The starting design is a 94-residue minibinder that lays its first β-strand alongside a strand of its target, the bacterial mRNA interferase YafQ.

Target sequence: MNKLRTLLSLLIEEKSLPRHYCDHPLKGDWVGYHDIHIEPDWLLIYRIEGDKLHLIRTGTHSDLFKD

Starting binder: QRRGRNLVVTLDASVRDKKTGRRYRSRAIATIDTKTRTAVLTVQSNDPALNGLRALKKDLTVTELPNGLRITVPGRGPLDIPPSFKELALFIYQ

Predicted complex (target, then binder):
Amino acid sequence: MNKLRTLLSLLIEEKSLPRHYCDHPLKGDWVGYHDIHIEPDWLLIYRIEGDKLHLIRTGTHSDLFKD
Amino acid sequence: QRRGRNLVVTLDASVRDKKTGRRYRSRAIATIDTKTRTAVLTVQSNDPALNGLRALKKDLTVTELPNGLRITVPGRGPLDIPPSFKELALFIYQ
Repeated sequence: MNKLRTLLSLLIEEKSLPRHYCDHPLKGDWVGYHDIHIEPDWLLIYRIEGDKLHLIRTGTHSDLFKD
Repeated sequence: QRRGRNLVVTLDASVRDKKTGRRYRSRAIATIDTKTRTAVLTVQSNDPALNGLRALKKDLTVTELPNGLRITVPGRGPLDIPPSFKELALFIYQ
């Protein structure tokens, strides 16, 4: 998936993210994690811990948050 | 000067054994060294066929399923990755 590869390259190389990715911190059960929009309804939940980039979940908003 | 981060991917799976009705939950952690392009998969599970699994990427067999991905290590049970993680798992394996 080219869009996913592009985003991951930016995160791995610690480069600035274009604003359309809407990178923002999450709350509640996901405090400490970030939400990025690969597309308007294709999200990536991630967290940075030192030199590690943790990828947790991806999917639509409904898929990620309908617990 | 830092050249980048290592990648850690968490893949969760939950399946019900049709024969026993027992629910199995697995968490697979793929740790990728982006400099050497090496990767290790470790699994914690209440399925004894999978619990404690540790394998290098080169030792895994990946089979595409209609509704996901199957990761297999010889001598251990398969780990079925649901569709929501398929693209990420394929990215790691490539």

Every structure here, and every gain, loss or lack of change in binding, is computed rather than measured.

Binder Asn6, Val8 and Thr10 pair their backbones with target Asp51, Leu53 and Leu55. Binder Leu7 and Val9 rest on those leucines, while Val8 faces target Lys52 and His54. In the binder's N-terminal loop, Arg2 forms a salt bridge with target Glu14, and Arg5 hydrogen-bonds to the backbone of target Leu11 and Ile12 at the end of a helix. Binder Thr34 also touches Ile12. From the binder's helix, Phe85 meets target Arg57, and Phe91 meets target Arg5 and Leu8.

## Variant 1: positions 55 and 91

The binder carrying p.Ala55Leu/p.Phe91Gln is predicted to bind far less well than the starting design. No reliable complex emerges. Polar glutamine may replace the ring poorly against target Arg5 and Leu8. Binder Ala55 has no steady target contact, but a leucine there could disturb the fold, so either substitution may be responsible.

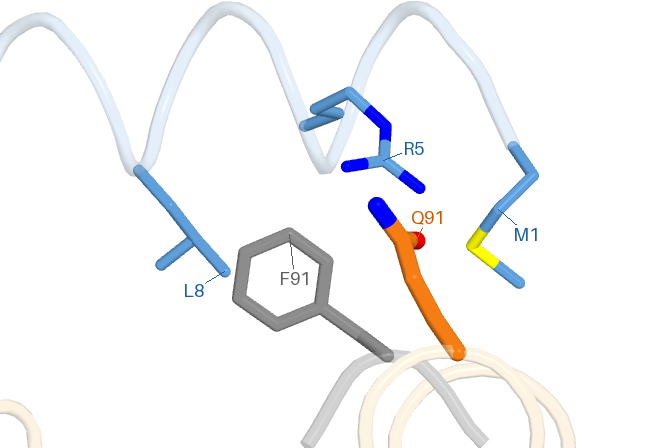
The p.Phe91Gln site with target Met1, Arg5 and Leu8, showing the old side chain in gray, the new in orange and target residues in blue. Here and below, any dashes link polar atoms that lie close in one sampled model; the text goes by what most predictions agree on, which may be fewer bonds.

## Variant 2: positions 2 and 5

After p.Arg2Ala/p.Arg5Ala, the binder is expected to bind much more loosely, and its placement becomes uncertain. Alanine can supply neither the salt bridge to target Glu14 nor the reach of binder Arg5 across target Ile48 and Asp51 to Leu53. At least one of these arginines probably anchors the loop.

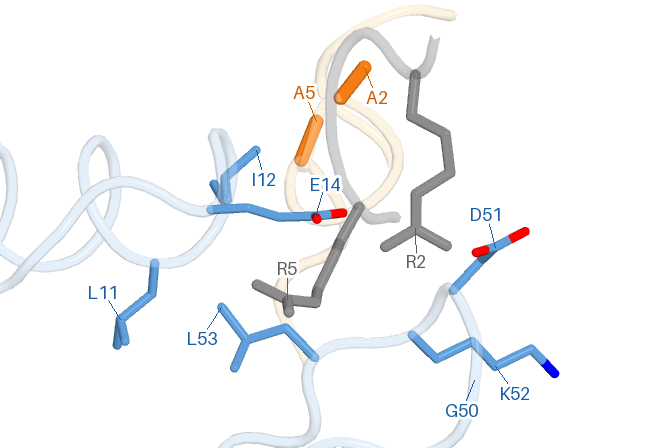
The p.Arg2Ala/p.Arg5Ala variant laid onto the earlier pose, with target residues including Leu11, Ile12, Glu14 and Asp51.

## Variant 3: positions 4 and 85

For the p.Gly4Arg/p.Phe85Gln variant, predicted affinity rises. Binder Gly4 only grazes target Ile12, whereas Arg4 hydrogen-bonds to the backbone of target Leu11 and Ile12 and lies against Glu14 and Ile48. Arginine plausibly suits this helix end, with its free carbonyls and nearby acid. Binder Arg5 now pairs with target Asp51, and binder Thr10 gains contact with target Ile56. Binder Gln85 gives up target Arg57 and just brushes Thr58. Both substitutions are carried forward, their separate effects unknown.

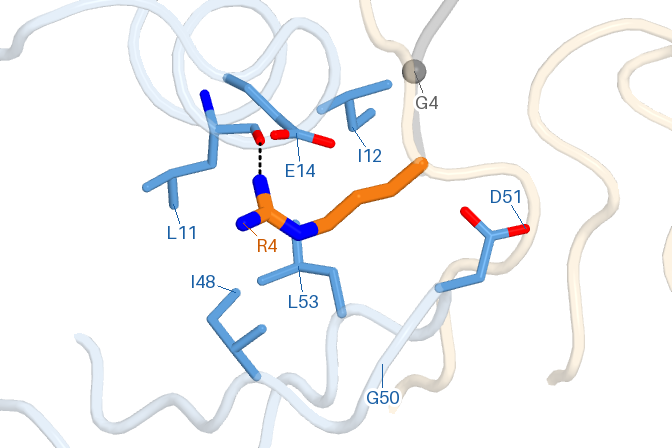
The p.Gly4Arg site among target residues including Leu11, Ile12, Glu14 and Ile48.

## Variant 4: positions 5 and 87

Carrying p.Arg5Asn/p.Glu87Phe, the binder falls far behind the best design so far in predicted binding. Beforehand, binder Arg5 pairs with target Asp51, and binder Glu87 touches target Met1 and Trp42. The variant has no dependable placement, so its contacts cannot explain the loss.

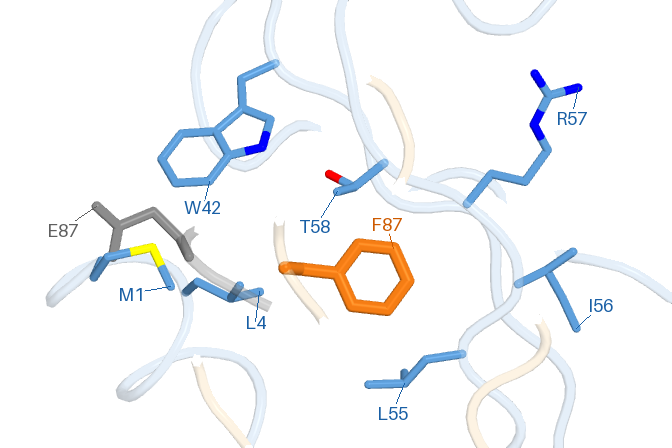
The p.Glu87Phe site with target residues including Met1, Trp42 and Thr58.

## Variant 5: position 84

After p.Ser84Tyr, much looser binding is predicted. Binder Ser84 skims target Thr58, Gly59 and Asp63, and with tyrosine no convincing complex forms. The large ring may not fit where the helix approaches the target.

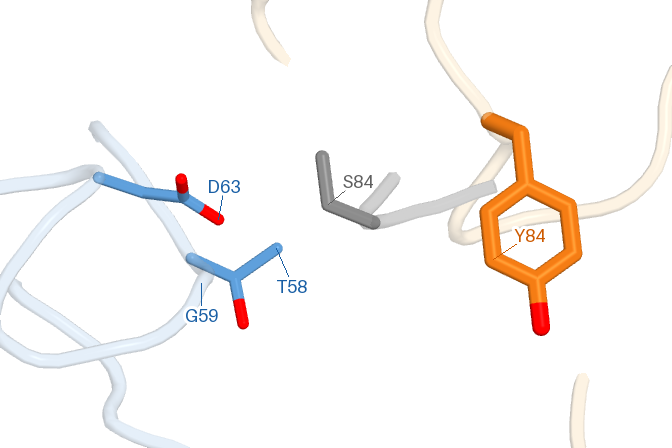
The p.Ser84Tyr variant laid onto the earlier pose, beside target Thr58, Gly59 and Asp63.

## Variant 6: positions 6 and 56

For p.Asn6Gln/p.Leu56Asp, computed affinity rises above that of the best design so far. Like asparagine, binder Gln6 pairs with target Asp51 and Leu53 and leans on Lys52. Binder position 56 has no steady target contact before or after. The contacts leave the gain unexplained, and both substitutions are kept.

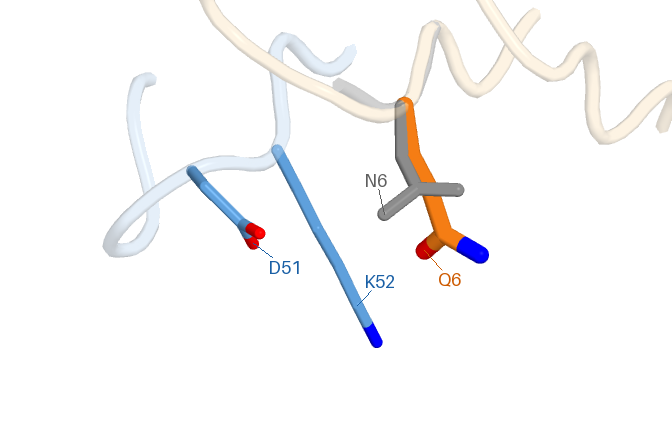
The p.Asn6Gln site beside target Asp51 and Lys52.

## Variant 7: positions 4 and 84

The binder with p.Arg4Lys/p.Ser84Asp underperforms the best design so far in modelled binding. Lys4 touches only target Glu13, and binder Arg5 returns to the helix end, losing its pairing with target Asp51. Positive charge alone seems insufficient to hold the loop's arrangement. Binder Asp84 gains a salt bridge to target Arg57, but the hydrogen bond from the Ser84 backbone to target Thr58 disappears.

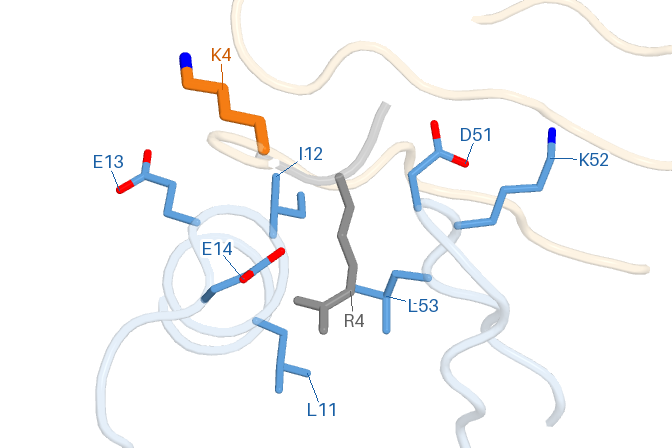
The p.Arg4Lys site with target residues including Leu11 to Glu14 and Asp51.

## Variant 8: position 87

After p.Glu87Val, the binder is expected to bind about as before. Val87 rests on target Thr58 instead of Trp42, while binder Val8 and Phe91 pick up target Lys52 and Met1, respectively. The glutamate's charge appears dispensable, but valine brings no clear gain and is not kept.

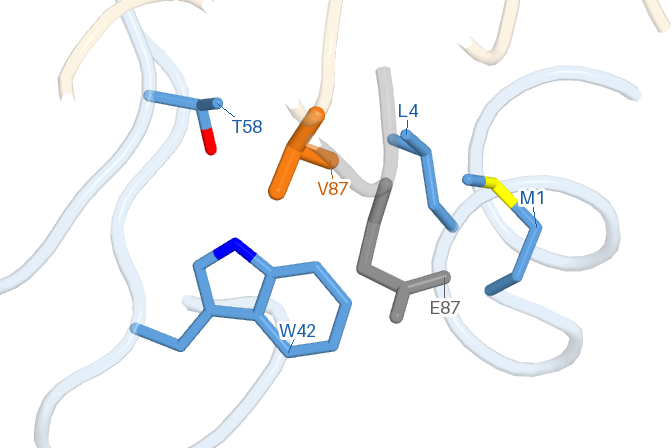
The p.Glu87Val site with target Met1, Leu4, Trp42 and Thr58.

## Variant 9: positions 4 and 8

For the p.Arg4Asn/p.Val8Arg variant, predicted affinity falls steeply. The binder shifts on the target, and its short Asn4 retains only a contact with target Ile12. Binder Arg8 preserves the strand pairing but puts a positive charge beside target Lys52. Repulsion and a weakened loop anchor may both contribute.

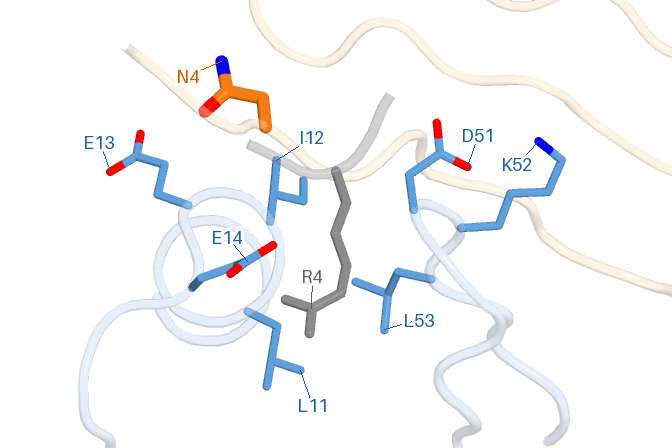
The p.Arg4Asn site with target residues including Leu11, Ile12 and Glu14.

## Variant 10: positions 4 and 6

With p.Arg4Gly/p.Gln6Asn, which restores two starting residues, the binder is predicted to underperform the best design so far. Gly4 scarcely reaches target Ile12, and binder Arg5 gives up its pairing with target Asp51 for the helix end. Binder Asn6 keeps its backbone bonds but loses target Lys52. This supports a role for Arg4, Gln6 or both.

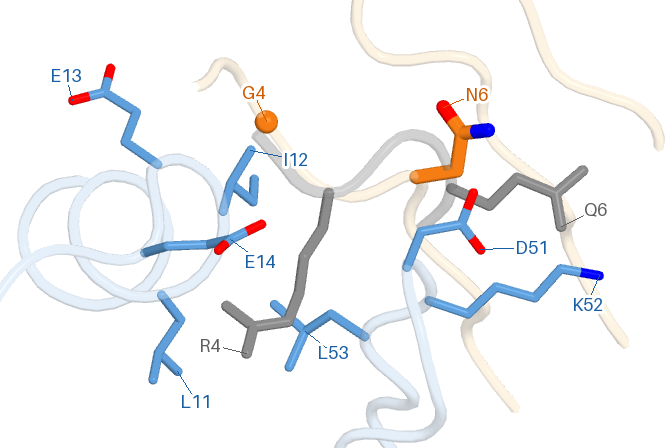
The p.Arg4Gly/p.Gln6Asn sites with target residues including Ile12, Glu14, Asp51 and Lys52.

## Variant 11: positions 1 and 84

After p.Gln1Leu/p.Ser84Tyr, the modelled binder holds the target more loosely. Neither residue at binder position 1 engages the target steadily. Binder Tyr84 loses the hydrogen bond to target Thr58 and makes only glancing contact with Arg57, Thr58 and Asp63, again suggesting that bulk is unhelpful here.

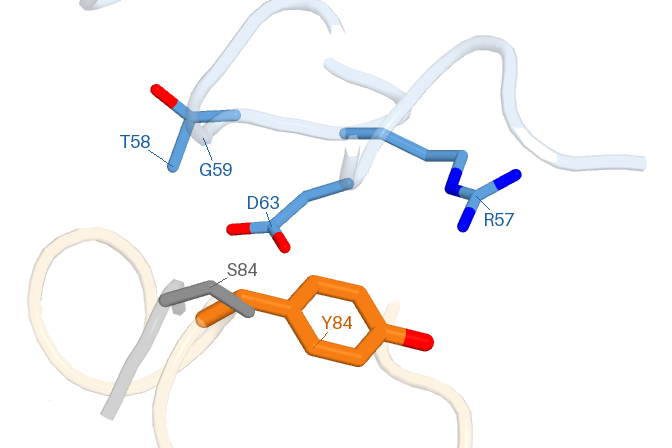
The p.Ser84Tyr site with target Arg57, Thr58, Gly59 and Asp63.

## Variant 12: positions 8 and 84

For p.Val8Glu/p.Ser84Ile, computed affinity falls. Binder Glu8 adds a salt bridge to target Lys52 and a hydrogen bond to His54, while binder Ile84 trades the bond to target Thr58 for contact with Asp63. Losing the serine, or valine's preference for strands, may outweigh the new polar contacts.

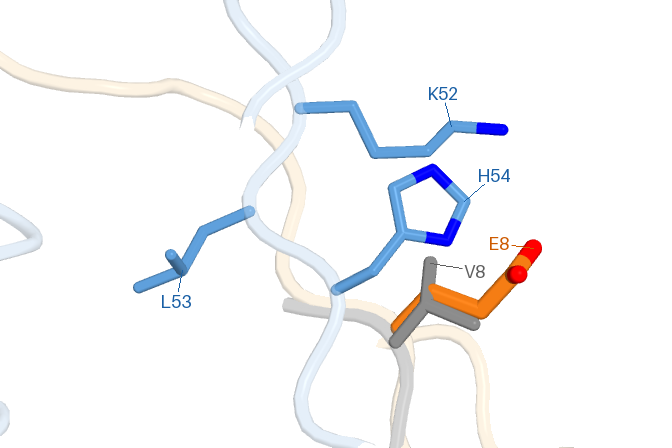
The p.Val8Glu site beside target Lys52, Leu53 and His54.

## Variant 13: position 91

The binder carrying p.Phe91Thr outperforms the best design so far in predicted binding. Thr91 keeps contact with target Leu8 but releases target Arg5, which also loses its hydrogen bond from binder Gln94. Binder Val8 gains contact with target Lys52. The aromatic ring seems unnecessary, and a compact side chain with a methyl group may fit better. This substitution is carried forward.

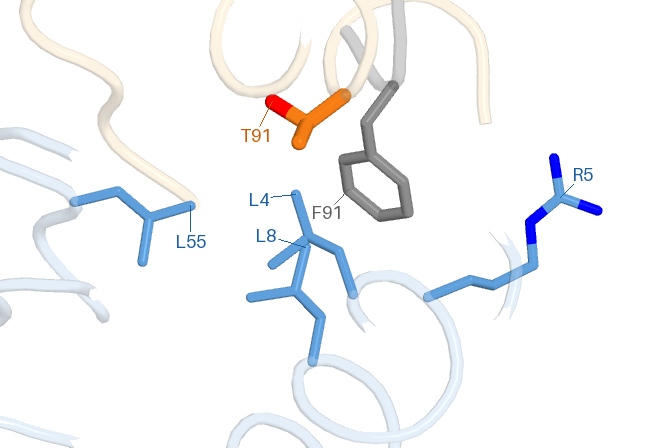
The p.Phe91Thr site with target Leu4, Arg5, Leu8 and Leu55.

## Variant 14: positions 8 and 88

After p.Val8Ile/p.Leu88Ser, binding is expected to be far looser, with no trustworthy bound arrangement. Binder Leu88 covers target Leu55, Arg57 and Thr58, a surface that small, polar serine could hardly span. That seems a likelier cause than the conservative change at position 8, though neither is tested alone.

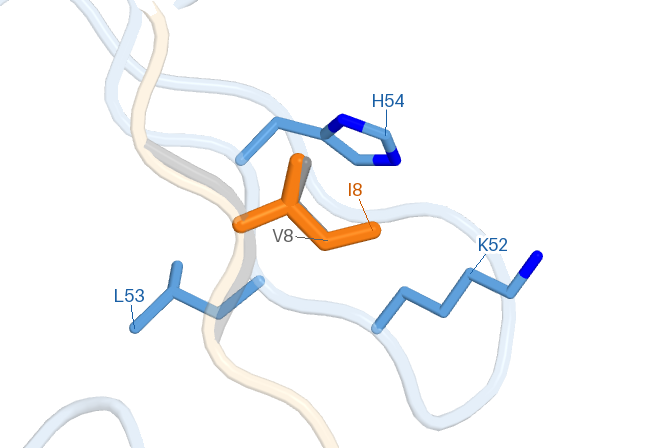
The p.Val8Ile site beside target Lys52, Leu53 and His54.

## Variant 15: positions 6 and 55

For the p.Gln6Asn/p.Ala55Pro variant, predicted affinity drops sharply. Binder Asn6 loses contact with target Lys52. The binder's loop also rearranges, breaking the Arg2 salt bridge to target Glu14 and the Arg4 backbone bond to target Ile12. Binder Pro55 has no steady target contact, but proline lacks a backbone NH and may distort the binder's fourth strand.

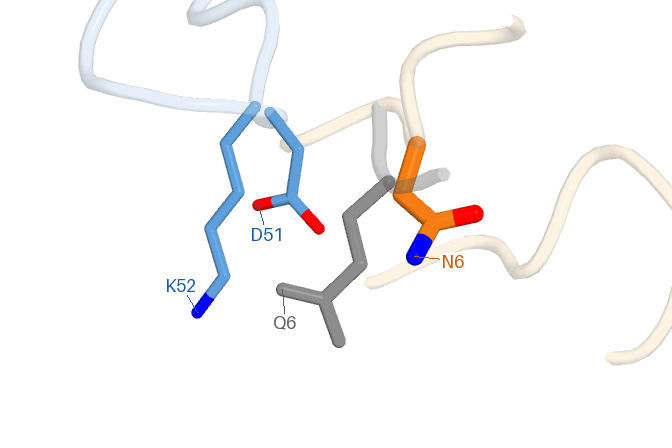
The p.Gln6Asn site beside target Asp51 and Lys52.

## Variant 16: positions 8 and 87

Carrying p.Val8Gln/p.Glu87Ile, the binder greatly underperforms the best design so far in modelled binding. Both positions keep their contacts, with Gln8 adding a hydrogen bond to target His54 and Ile87 reaching target Thr58. Binder Arg4 loses a hydrogen bond to the backbone of target Gly50, but the contacts do little to explain so large a loss.

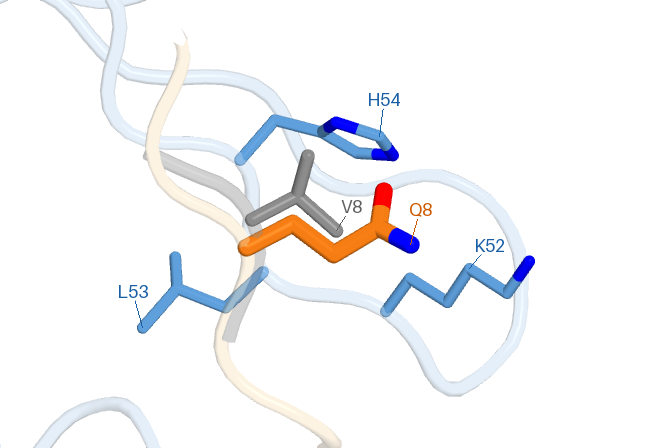
The p.Val8Gln site beside target Lys52, Leu53 and His54.

## Variant 17: positions 2 and 9

After p.Arg2Val/p.Val9Met, the binder is predicted to bind much more loosely. Val2 cannot form the salt bridge to target Glu14, and binder Arg4 loses its backbone bond to target Ile12, turning from Glu14 to Glu13. Binder Met9 still rests on target Leu55. The disturbed loop points toward position 2, although methionine may share the blame.

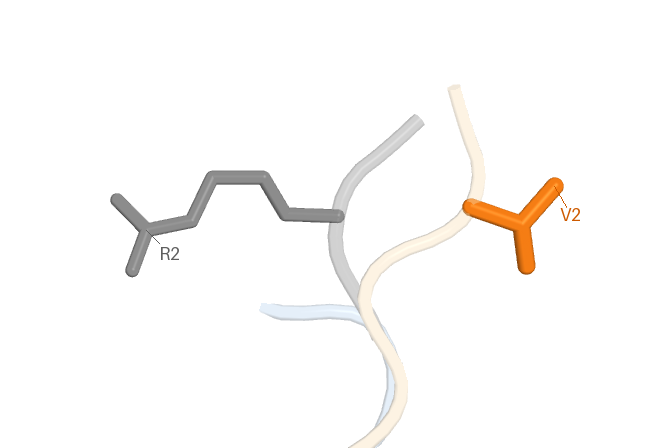
The p.Arg2Val site, with the old binder laid onto the new pose and no target residue near enough to draw.

## What the target asks of a binder

The best design overall is variant 13, which carries p.Gly4Arg/p.Asn6Gln/p.Leu56Asp/p.Phe85Gln/p.Phe91Thr. It is predicted to bind far better than the start, and its interface is modelled with confidence.

Final binder: QRRRRQLVVTLDASVRDKKTGRRYRSRAIATIDTKTRTAVLTVQSNDPALNGLRADKKDLTVTELPNGLRITVPGRGPLDIPPSQKELALTIYQ

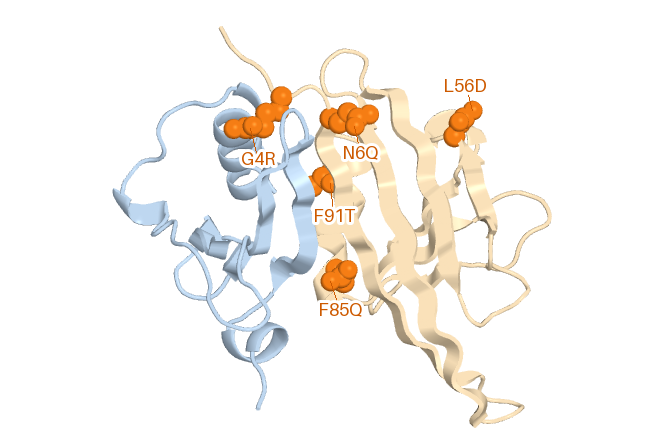
The final complex, with the target pale blue, the binder pale orange and side chains that differ from the start as orange spheres.

The predictions favor a binder strand, positions 6 to 10, that pairs with target Asp51 to Leu55. They favor glutamine at 6, hydrophobic residues at 7 and 9 against the target's leucines, and valine at 8. Every replacement of that valine fares worse, even with added polar contacts, though each comes with a second substitution.

Ahead of the strand, they favor arginine at binder position 2 for target Glu14, and at position 4 for the site formed by target Ile12, Glu14, Ile48 and Gly50. This arrangement leaves binder Arg5 paired with target Asp51.

On the binder's helix, they favor a small serine at 84, leucine at 88 over target Leu55, Arg57 and Thr58, and a compact threonine at 91 against target Leu8. Position 87 accepts glutamate or valine. The predictions argue directly against tyrosine at 84. From paired substitutions, they also caution against removing the loop arginines, placing positive charge beside target Lys52, making position 88 small and polar, or putting proline in the binder's fourth strand.